Redesigning a minibinder against the protease Prp

The target is the ribosomal processing cysteine protease Prp from Clostridia.

Target sequence: MISADLYLSANEEIIGFEFSGHAFFADSGKDIVCAAASVLATTTVNSLELQLDLHNHYTVDEKSGYLKCMLPKDLSQDKFEKAQIILKTLEIGIKSIELNFSQYIKLSHRRWN

Starting binder sequence: MSLREKLREILEEAKREGDAEKYFRAALELARETEDIDDLAAVDAEGAAAALEFLAEIASGSSGLSIEEVMREFREFNREFRRIFREKKRRQ

Computed backbone of the complex, before any changes:
């Protein structure tokens, strides 16, 4: 099972995400749900870098099936608002997968302070 | 023909042939030739879309590709694309 965690600010804004669980990267070549989640996570990380010029915003460990991405605390308001659109799109995509494949992926919201 | 149109044509041919490597190799060549940062971002987005389309064909039973082949090619594409992008960004 993949754990997909969205980290929320006190204002319910998405400030980061984490994918974990044995299957995330390790089984993405064997399981269609893991593969789709991996593609969505990868393109989200890339979108933050390519479109918003973020750097050092993520950590990946392919052996343990782990990816974590956190927005920098000092983003301009313009970039922060654009990041919300990108991260909300990720949330929508993962919810869609979870709706039909809940035994393979679980989306959770977590407070981050 | 626009960059996006070129990539879509290549994708349709690669899908017909069951050849994910063909698509991603062509996408990297286009990325190497592209200097506009916004166009480079489009190559990345089209690469993710292509990976999902290959996976959808596998799930529907209409492709001879394996999930492993698609994901191997996508990861190689992602790794090489990031190197190209960062190199071109540094020169600006």
């Amino acid at each position: 099972m993949i754990s997909a965690d969205l980290y929320l600010s006190a204002n319910e804004e998405i400030i980061g995400f984490e994918f974990s669980g044995h299957a995330f990267f390790a089984d993405s070549g064997k399981d269609i749900v893991c593969a789709a989640a991996s593609v969505l996570a990868t393109t989200t990380v890339n979108s933050l870098e390519l479109q918003l010029d973020l750097h050092n915003h993520y950590t990946v460990d392919e052996k343990s099936g782990y990816l974590k991405c956190m927005l920098p605390k000092d983003l301009s308001q313009d970039k922060f608002e654009k990041a919300q659109i990108i991260l909300k799109t990720l949330e929508i995509g993962i919810k869609s997968i979870e709706l039909n494949f809940s035994q393979y992926i679980k989306l959770s919201h977590r407070r981050w302070n | 023909m626009s960059l996006r149109e070129k990539l879509r044509e290549i994708l349709e041919e690669a899908k017909r042939e069951g050849d994910a490597e063909k698509y991603f190799r062509a996408a990297l060549e286009l990325a190497r030739e592209t200097e506009d940062i916004d166009d480079l971002a489009a190559v990345d987005a089209e690469g993710a879309a292509a990976a999902l389309e290959f996976l959808a064909e596998i799930a529907s039973g209409s492709s001879g590709l394996s999930i492993e082949e698609v994901m191997r090619e996508f990861r190689e594409f992602n790794r090489e694309f990031r190197r190209i992008f960062r190199e071109k960004k540094r020169r600006q």

Every structure and every effect on binding described here comes from computation, not from an experiment.

Round 1. The starting design is the incumbent, and its Phe85, in helix 4, rests against the target's Leu50. Is Phe85Leu predicted to hurt or help binding?

Result: It hurts, badly. The variant cannot be placed on the target with confidence, so its contacts are unknown. The shorter, branched leucine may cover Leu50 poorly.

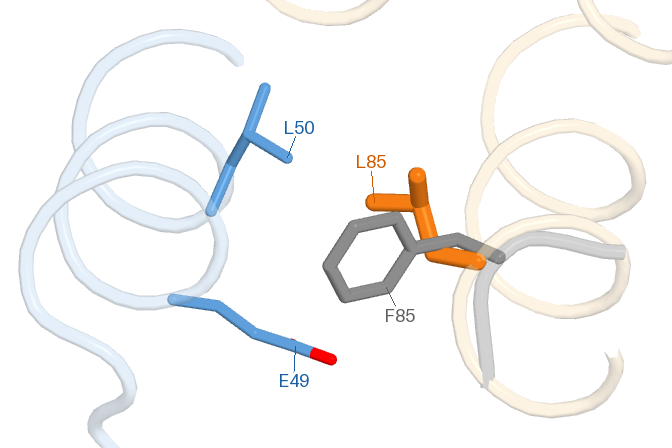
Phe85Leu near the target's Glu49 and Leu50, with the old side chain in gray, the new one in orange and target residues in blue. These views use one predicted model apiece and draw its polar contacts as dashes; the text counts only contacts that most of the models share.

Round 2. Binder Lys89, in helix 4, forms a salt bridge with the target's loop residue Asp53. True or false: the Lys89Glu variant and the incumbent are predicted to bind about equally?

Result: True, and the incumbent stays. Glu89 sits near the like charge of Asp53 but hydrogen-bonds to the target's His55, while binder Arg82 gains a salt bridge with target Glu49. These gains may offset the repulsion.

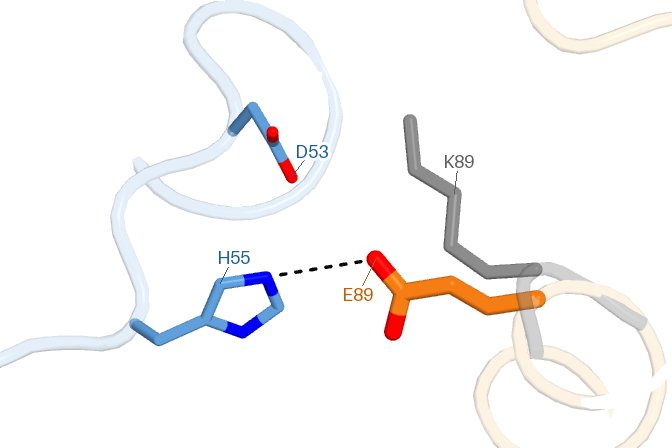
Lys89Glu beside the target's Asp53 and His55.

Round 3. Binder Leu55, in helix 3, lies against the target's Ile32 and Ala35. Does predicted binding drop with Leu55Phe?

Result: Yes, it drops. Phe55 touches the same residues, but binder Met71 loses contact with target Val39. The larger ring probably disturbs the neighboring packing.

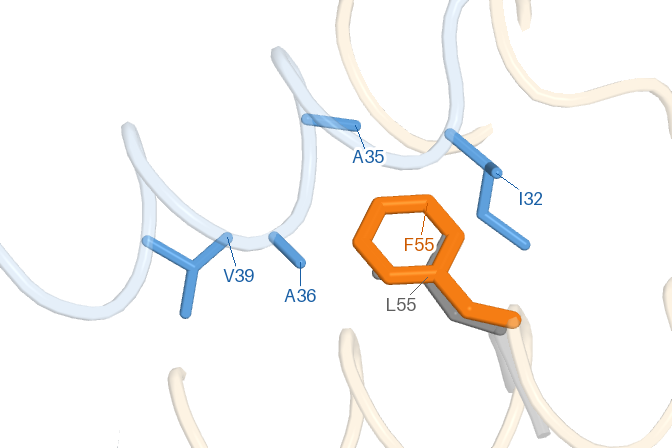
Leu55Phe with the target's Ile32, Ala35, Ala36 and Val39.

Round 4. Binder Ala41, in helix 3, touches target Leu50, and binder Arg82, in helix 4, hydrogen-bonds to target Tyr58. Would Ala41Met/Arg82Glu make the modelled complex more or less stable?

Result: About equally stable, so neither substitution is kept. Met41 reaches the target's Gln51 as well as Leu50. Glu82 gives up the hydrogen bond and lies near the like-charged target Glu49, and binder Asp44 loses its contacts with target Asn46 and Leu50. Gains and losses may cancel.

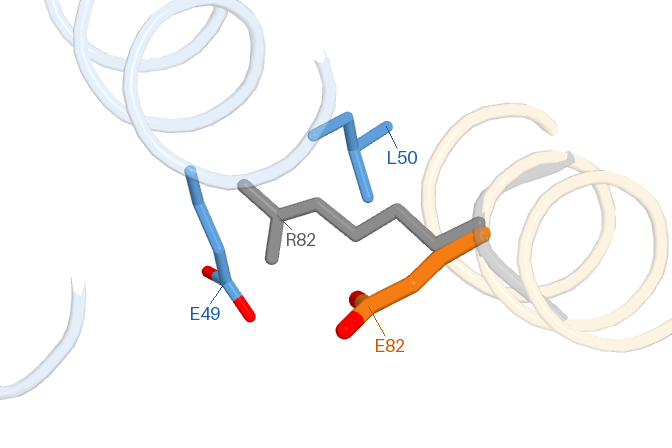
Arg82Glu near the target's Glu49 and Leu50, with the old binder laid onto the new pose.

Round 5. Binder Leu52, in helix 3, sits against the target's Ala36 and Val39, and binder Phe85 against its Leu50. Does Leu52Phe/Phe85Tyr reduce predicted affinity?

Result: Yes, it reduces it. Both new rings keep the old partners, so the contacts do not explain the loss, and either substitution could be responsible.

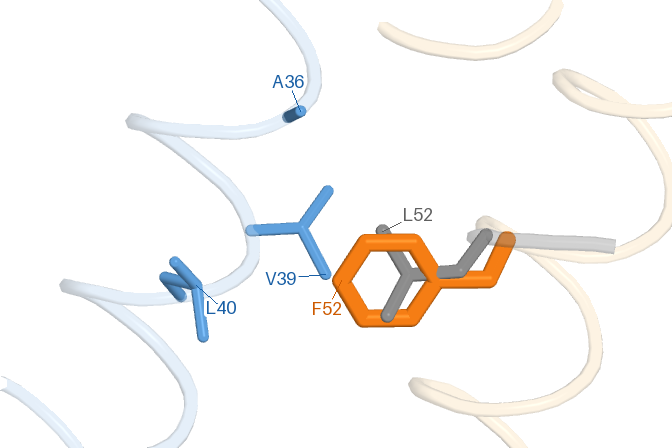
Leu52Phe with the target's Ala36, Val39 and Leu40.

Round 6. Binder Asn78, in helix 4, touches the target's Thr42 and hydrogen-bonds to its Asn46. Does Asn78Asp hurt or help predicted binding?

Result: It helps, and the variant becomes the incumbent. Asp78 keeps the same contacts. A carboxylate may accept a stronger hydrogen bond from the Asn46 amide than a neutral side chain of the same shape does.

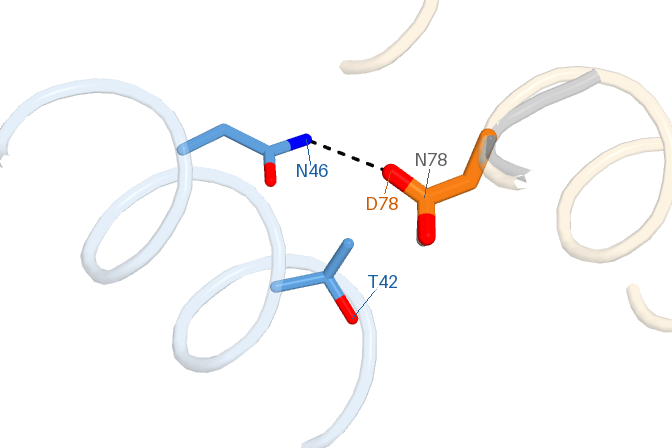
Asn78Asp beside the target's Thr42 and Asn46.

Round 7. Binder Asp44, in helix 3, also hydrogen-bonds to target Asn46 and touches target Leu50. True or false: the Asp44Asn variant is predicted to bind about as well as the incumbent?

Result: False; it binds better in the model, and Asn44 is carried forward. It keeps the bond to Asn46 and adds one to the backbone of target Thr43, plausibly because an amide can donate a hydrogen bond where a carboxylate cannot. Binder Ile37 and Leu40 now meet target Leu50 in place of residue 44 and Phe81, and binder Ala41 reaches target Gln51.

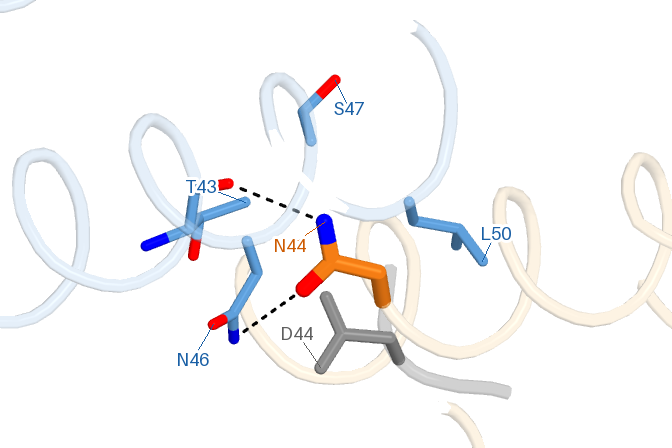
Asp44Asn with the target's Thr43, Asn46, Ser47 and Leu50.

Round 8. The binder's Asn44 now links the target's Thr43 backbone and Asn46. Does predicted binding drop with Asn44His?

Result: Yes, steeply. His44 still bonds to Asn46 and touches target Leu50, but the backbone bond disappears, as do the recent contacts of binder Ile37, Leu40 and Ala41. Binder Phe81 returns to Leu50 and Arg82 bonds to target Tyr58, evidently without making up the loss. The ring seems unable to match the small amide's geometry.

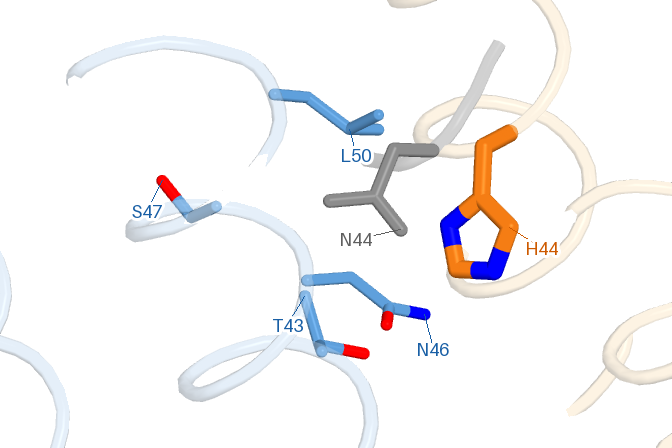
Asn44His with the target's Thr43, Asn46, Ser47 and Leu50.

Round 9. Binder Ala48, in helix 3, touches target Thr43. Binder Lys89 pairs with target Asp53 and hydrogen-bonds to the backbone of target Leu50. Would Ala48Leu/Lys89Ile make the modelled complex more or less stable?

Result: Far less stable, with no reliable placement of the binder. Leucine may crowd Thr43, and isoleucine cannot make lysine's polar contacts, but the two effects cannot be separated.

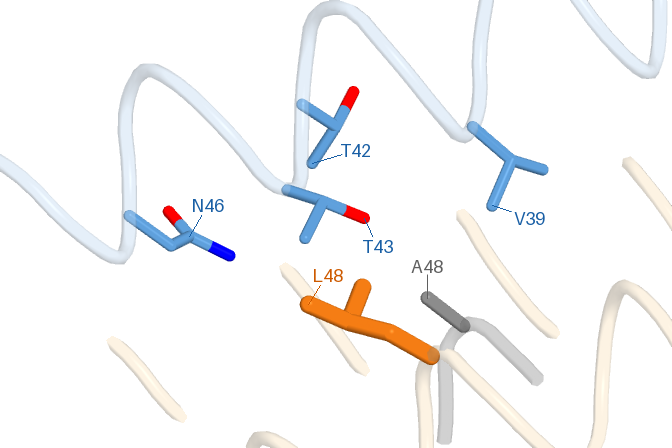
Ala48Leu near the target's Val39, Thr42, Thr43 and Asn46.

Round 10. Binder Ile67, in helix 4, touches the target's Asp31 and Ile32, while binder Asp78 contacts its Thr42 and Asn46. Does Ile67Val/Asp78Thr reduce predicted affinity?

Result: Yes, greatly. Val67 meets the target's Gly29, Lys30 and Ile32, while Thr78 only grazes Asn46. Binder Arg82 bonds to Asn46 instead, amid other shifts that cost binder Asn44 its backbone bond. Losing the Asp78 hydrogen bond is a plausible cause, though neither substitution is tested alone.

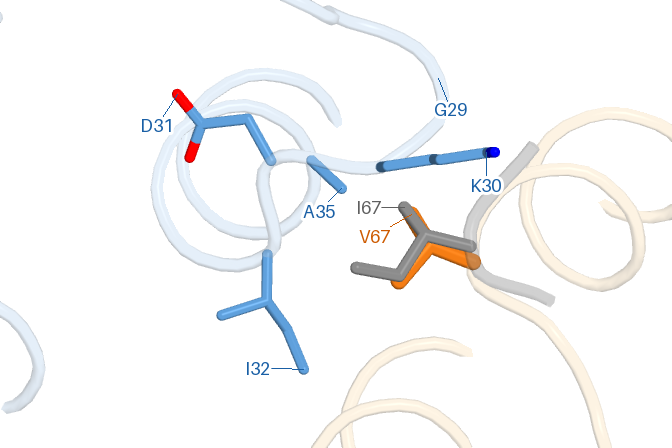
Ile67Val with the target's Gly29, Lys30, Asp31, Ile32 and Ala35.

Round 11. Binder Met71, in helix 4, lies against the target's Ala35 and Val39, and binder Lys89 bonds to its Asp53 and Leu50 backbone. Is Met71Leu/Lys89Met predicted to hurt or help binding?

Result: It hurts severely, and the modelled complex is too uncertain to read. Branching at position 71 or lost polarity at position 89 could be responsible.

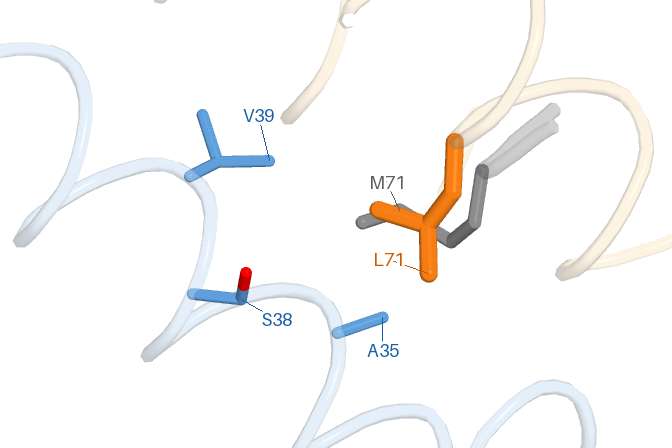
Met71Leu near the target's Ala35, Ser38 and Val39.

Round 12. The incumbent's Lys89 still holds the target's Asp53 and Leu50 backbone. True or false: the variant with Lys89Met alone is predicted to bind about as well?

Result: False; predicted binding is far worse. Met89 touches both residues but makes neither the salt bridge nor the hydrogen bond, probably leaving polar groups covered and unpartnered. This substitution alone could account for the previous round's loss, so the effect of Met71Leu remains unknown.

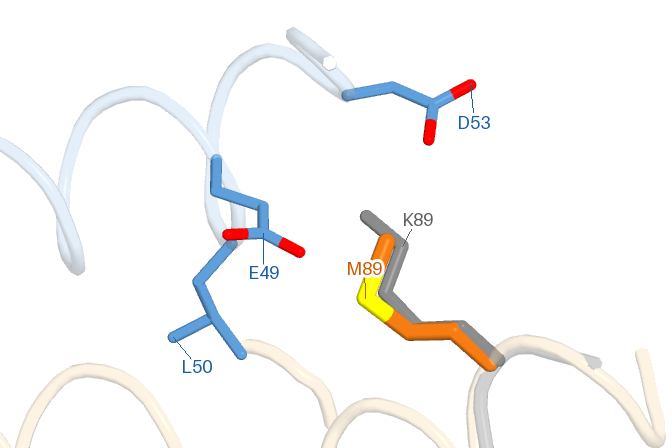
Lys89Met with the target's Glu49, Leu50 and Asp53.

Round 13. Binder Ile67 rests against the target's Asp31 and Ile32. Does predicted binding drop with Ile67Pro?

Result: Yes, sharply. Pro67 touches the same residues, so the contacts offer no explanation. Proline's rigid ring and missing backbone NH may disturb helix 4.

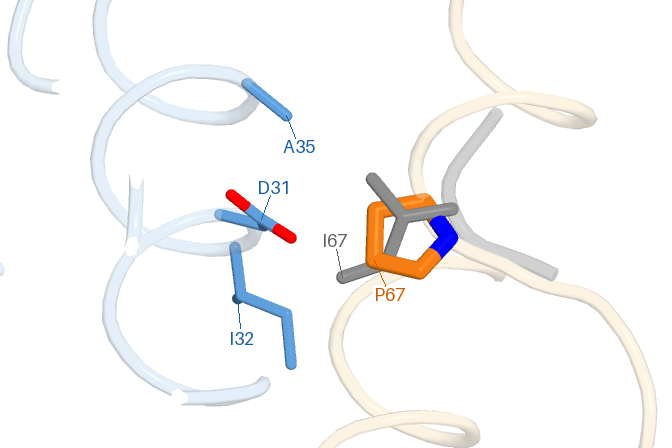
Ile67Pro beside the target's Asp31, Ile32 and Ala35.

Round 14. Binder Ala48 touches target Thr43, and binder Phe85 now lies against the target's Asn46, Glu49 and Leu50. Would Ala48Gly/Phe85Met make the modelled complex more or less stable?

Result: More stable, and both substitutions enter the incumbent. Gly48 just brushes the target's Val39 and Thr43, Met85 keeps contact with Glu49 and Leu50, and binder Arg86 loses a hydrogen bond to target Tyr58. Glycine may let the helices sit closer, or unbranched methionine may fit Leu50 in a way leucine could not. Neither can be credited alone.

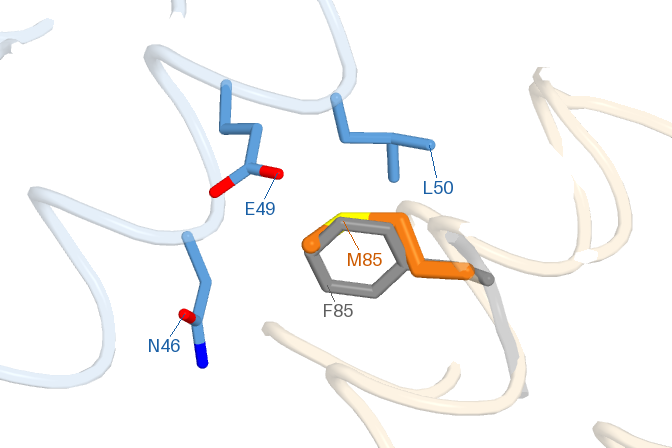
Phe85Met with the target's Asn46, Glu49 and Leu50.

Round 15. Binder Leu55 still sits against the target's Ile32 and Ala35. Does Leu55Arg reduce predicted affinity?

Result: Yes, by a wide margin, although Arg55 hydrogen-bonds to the Ile32 backbone and touches Ile32 and target Ala36. That bond probably cannot repay the cost of putting a charge on a nonpolar patch. Together with the phenylalanine result, this suggests the site suits a medium-sized aliphatic residue.

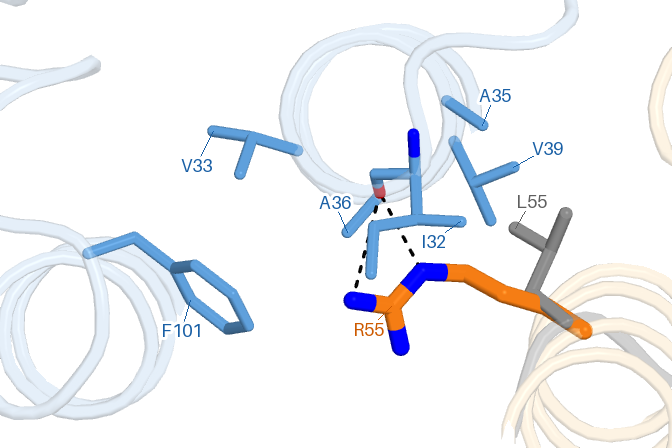
Leu55Arg among the target's Ile32, Val33, Ala35, Ala36, Val39 and Phe101.

Round 16. Binder Ile67 touches the target's Asp31 and Ile32, and binder Lys89 both touches and bonds to its Asp53 and Leu50. Does Ile67Val/Lys89His hurt or help predicted binding?

Result: It helps, and this variant takes over as incumbent. Val67 meets the target's Gly29 and Ile32, while His89 makes only glancing contact with Leu50 and Asp53. The contacts do not explain the gain or show which substitution brings it. Still, the salt bridge is dispensable in this design, and the acceptance of Val67 points toward Asp78Thr as the trouble in round 10.

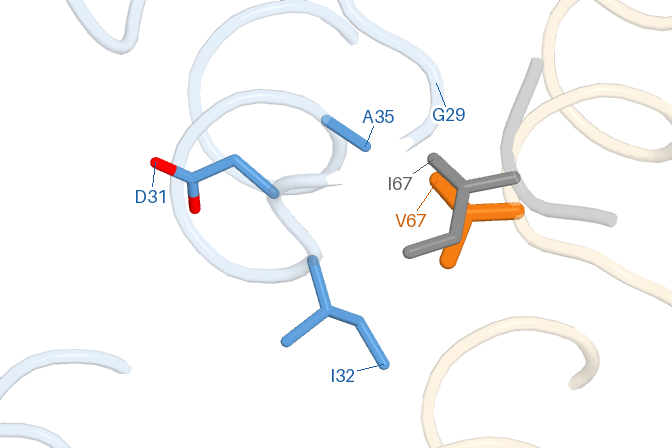
Ile67Val with the target's Gly29, Asp31, Ile32 and Ala35.

Round 17. Binder Gly48 lightly touches the target's Val39 and Thr43. True or false: the Gly48Glu variant and the incumbent are predicted to bind about equally?

Result: False; the variant binds worse in the model. Glu48 contacts the target's Val39, Leu40 and Thr43 and hydrogen-bonds to Thr43, but binder Leu52 loses target Leu40 and binder Ile58 loses target Ile32. A long, charged side chain probably wedges itself into a tight, largely nonpolar space.

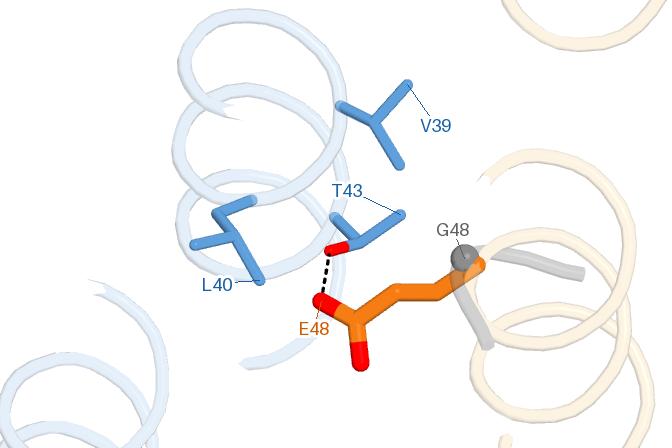
Gly48Glu with the target's Val39, Leu40 and Thr43.

The best design is the incumbent from round 16, which carries Asp44Asn/Ala48Gly/Ile67Val/Asn78Asp/Phe85Met/Lys89His. It is predicted to bind far better than the starting design, and its interface is modelled with confidence.

Final binder sequence: MSLREKLREILEEAKREGDAEKYFRAALELARETEDIDDLAAVNAEGGAAALEFLAEIASGSSGLSVEEVMREFREFDREFRRIMREKHRRQ

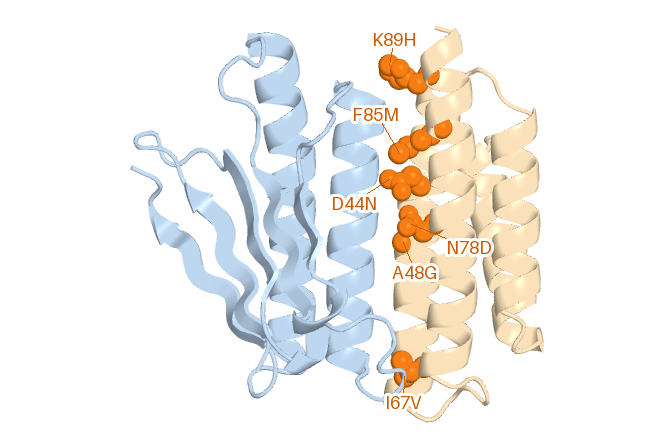
The whole final complex, with the target in pale blue, the binder in pale orange and the side chains that differ from the start as orange spheres.

The predictions favor a binder that covers the target's nonpolar Ile32, Ala35, Ala36, Val39 and Leu40 with well-fitted hydrophobic side chains, here Ala51, Leu52, Leu55, Ile58, Val67, Met71 and Phe74. At the target's Thr43 and Asn46 they favor short hydrogen-bonding groups: an amide at binder position 44 and a carboxylate at 78, with a very small residue at 48. Around the target's Leu50 they favor nonpolar cover from binder Ile37, Leu40 and Met85, with Arg86 pairing with target Glu49. Binder position 89 appears to want a polar residue, though not necessarily a positive one.

The predictions argue against phenylalanine or arginine at binder position 55, histidine at 44, glutamate at 48, proline at 67, leucine at 85 and methionine at 89. Leucine at 48, phenylalanine at 52 and threonine at 78 are also suspect, though each was tried only alongside another substitution.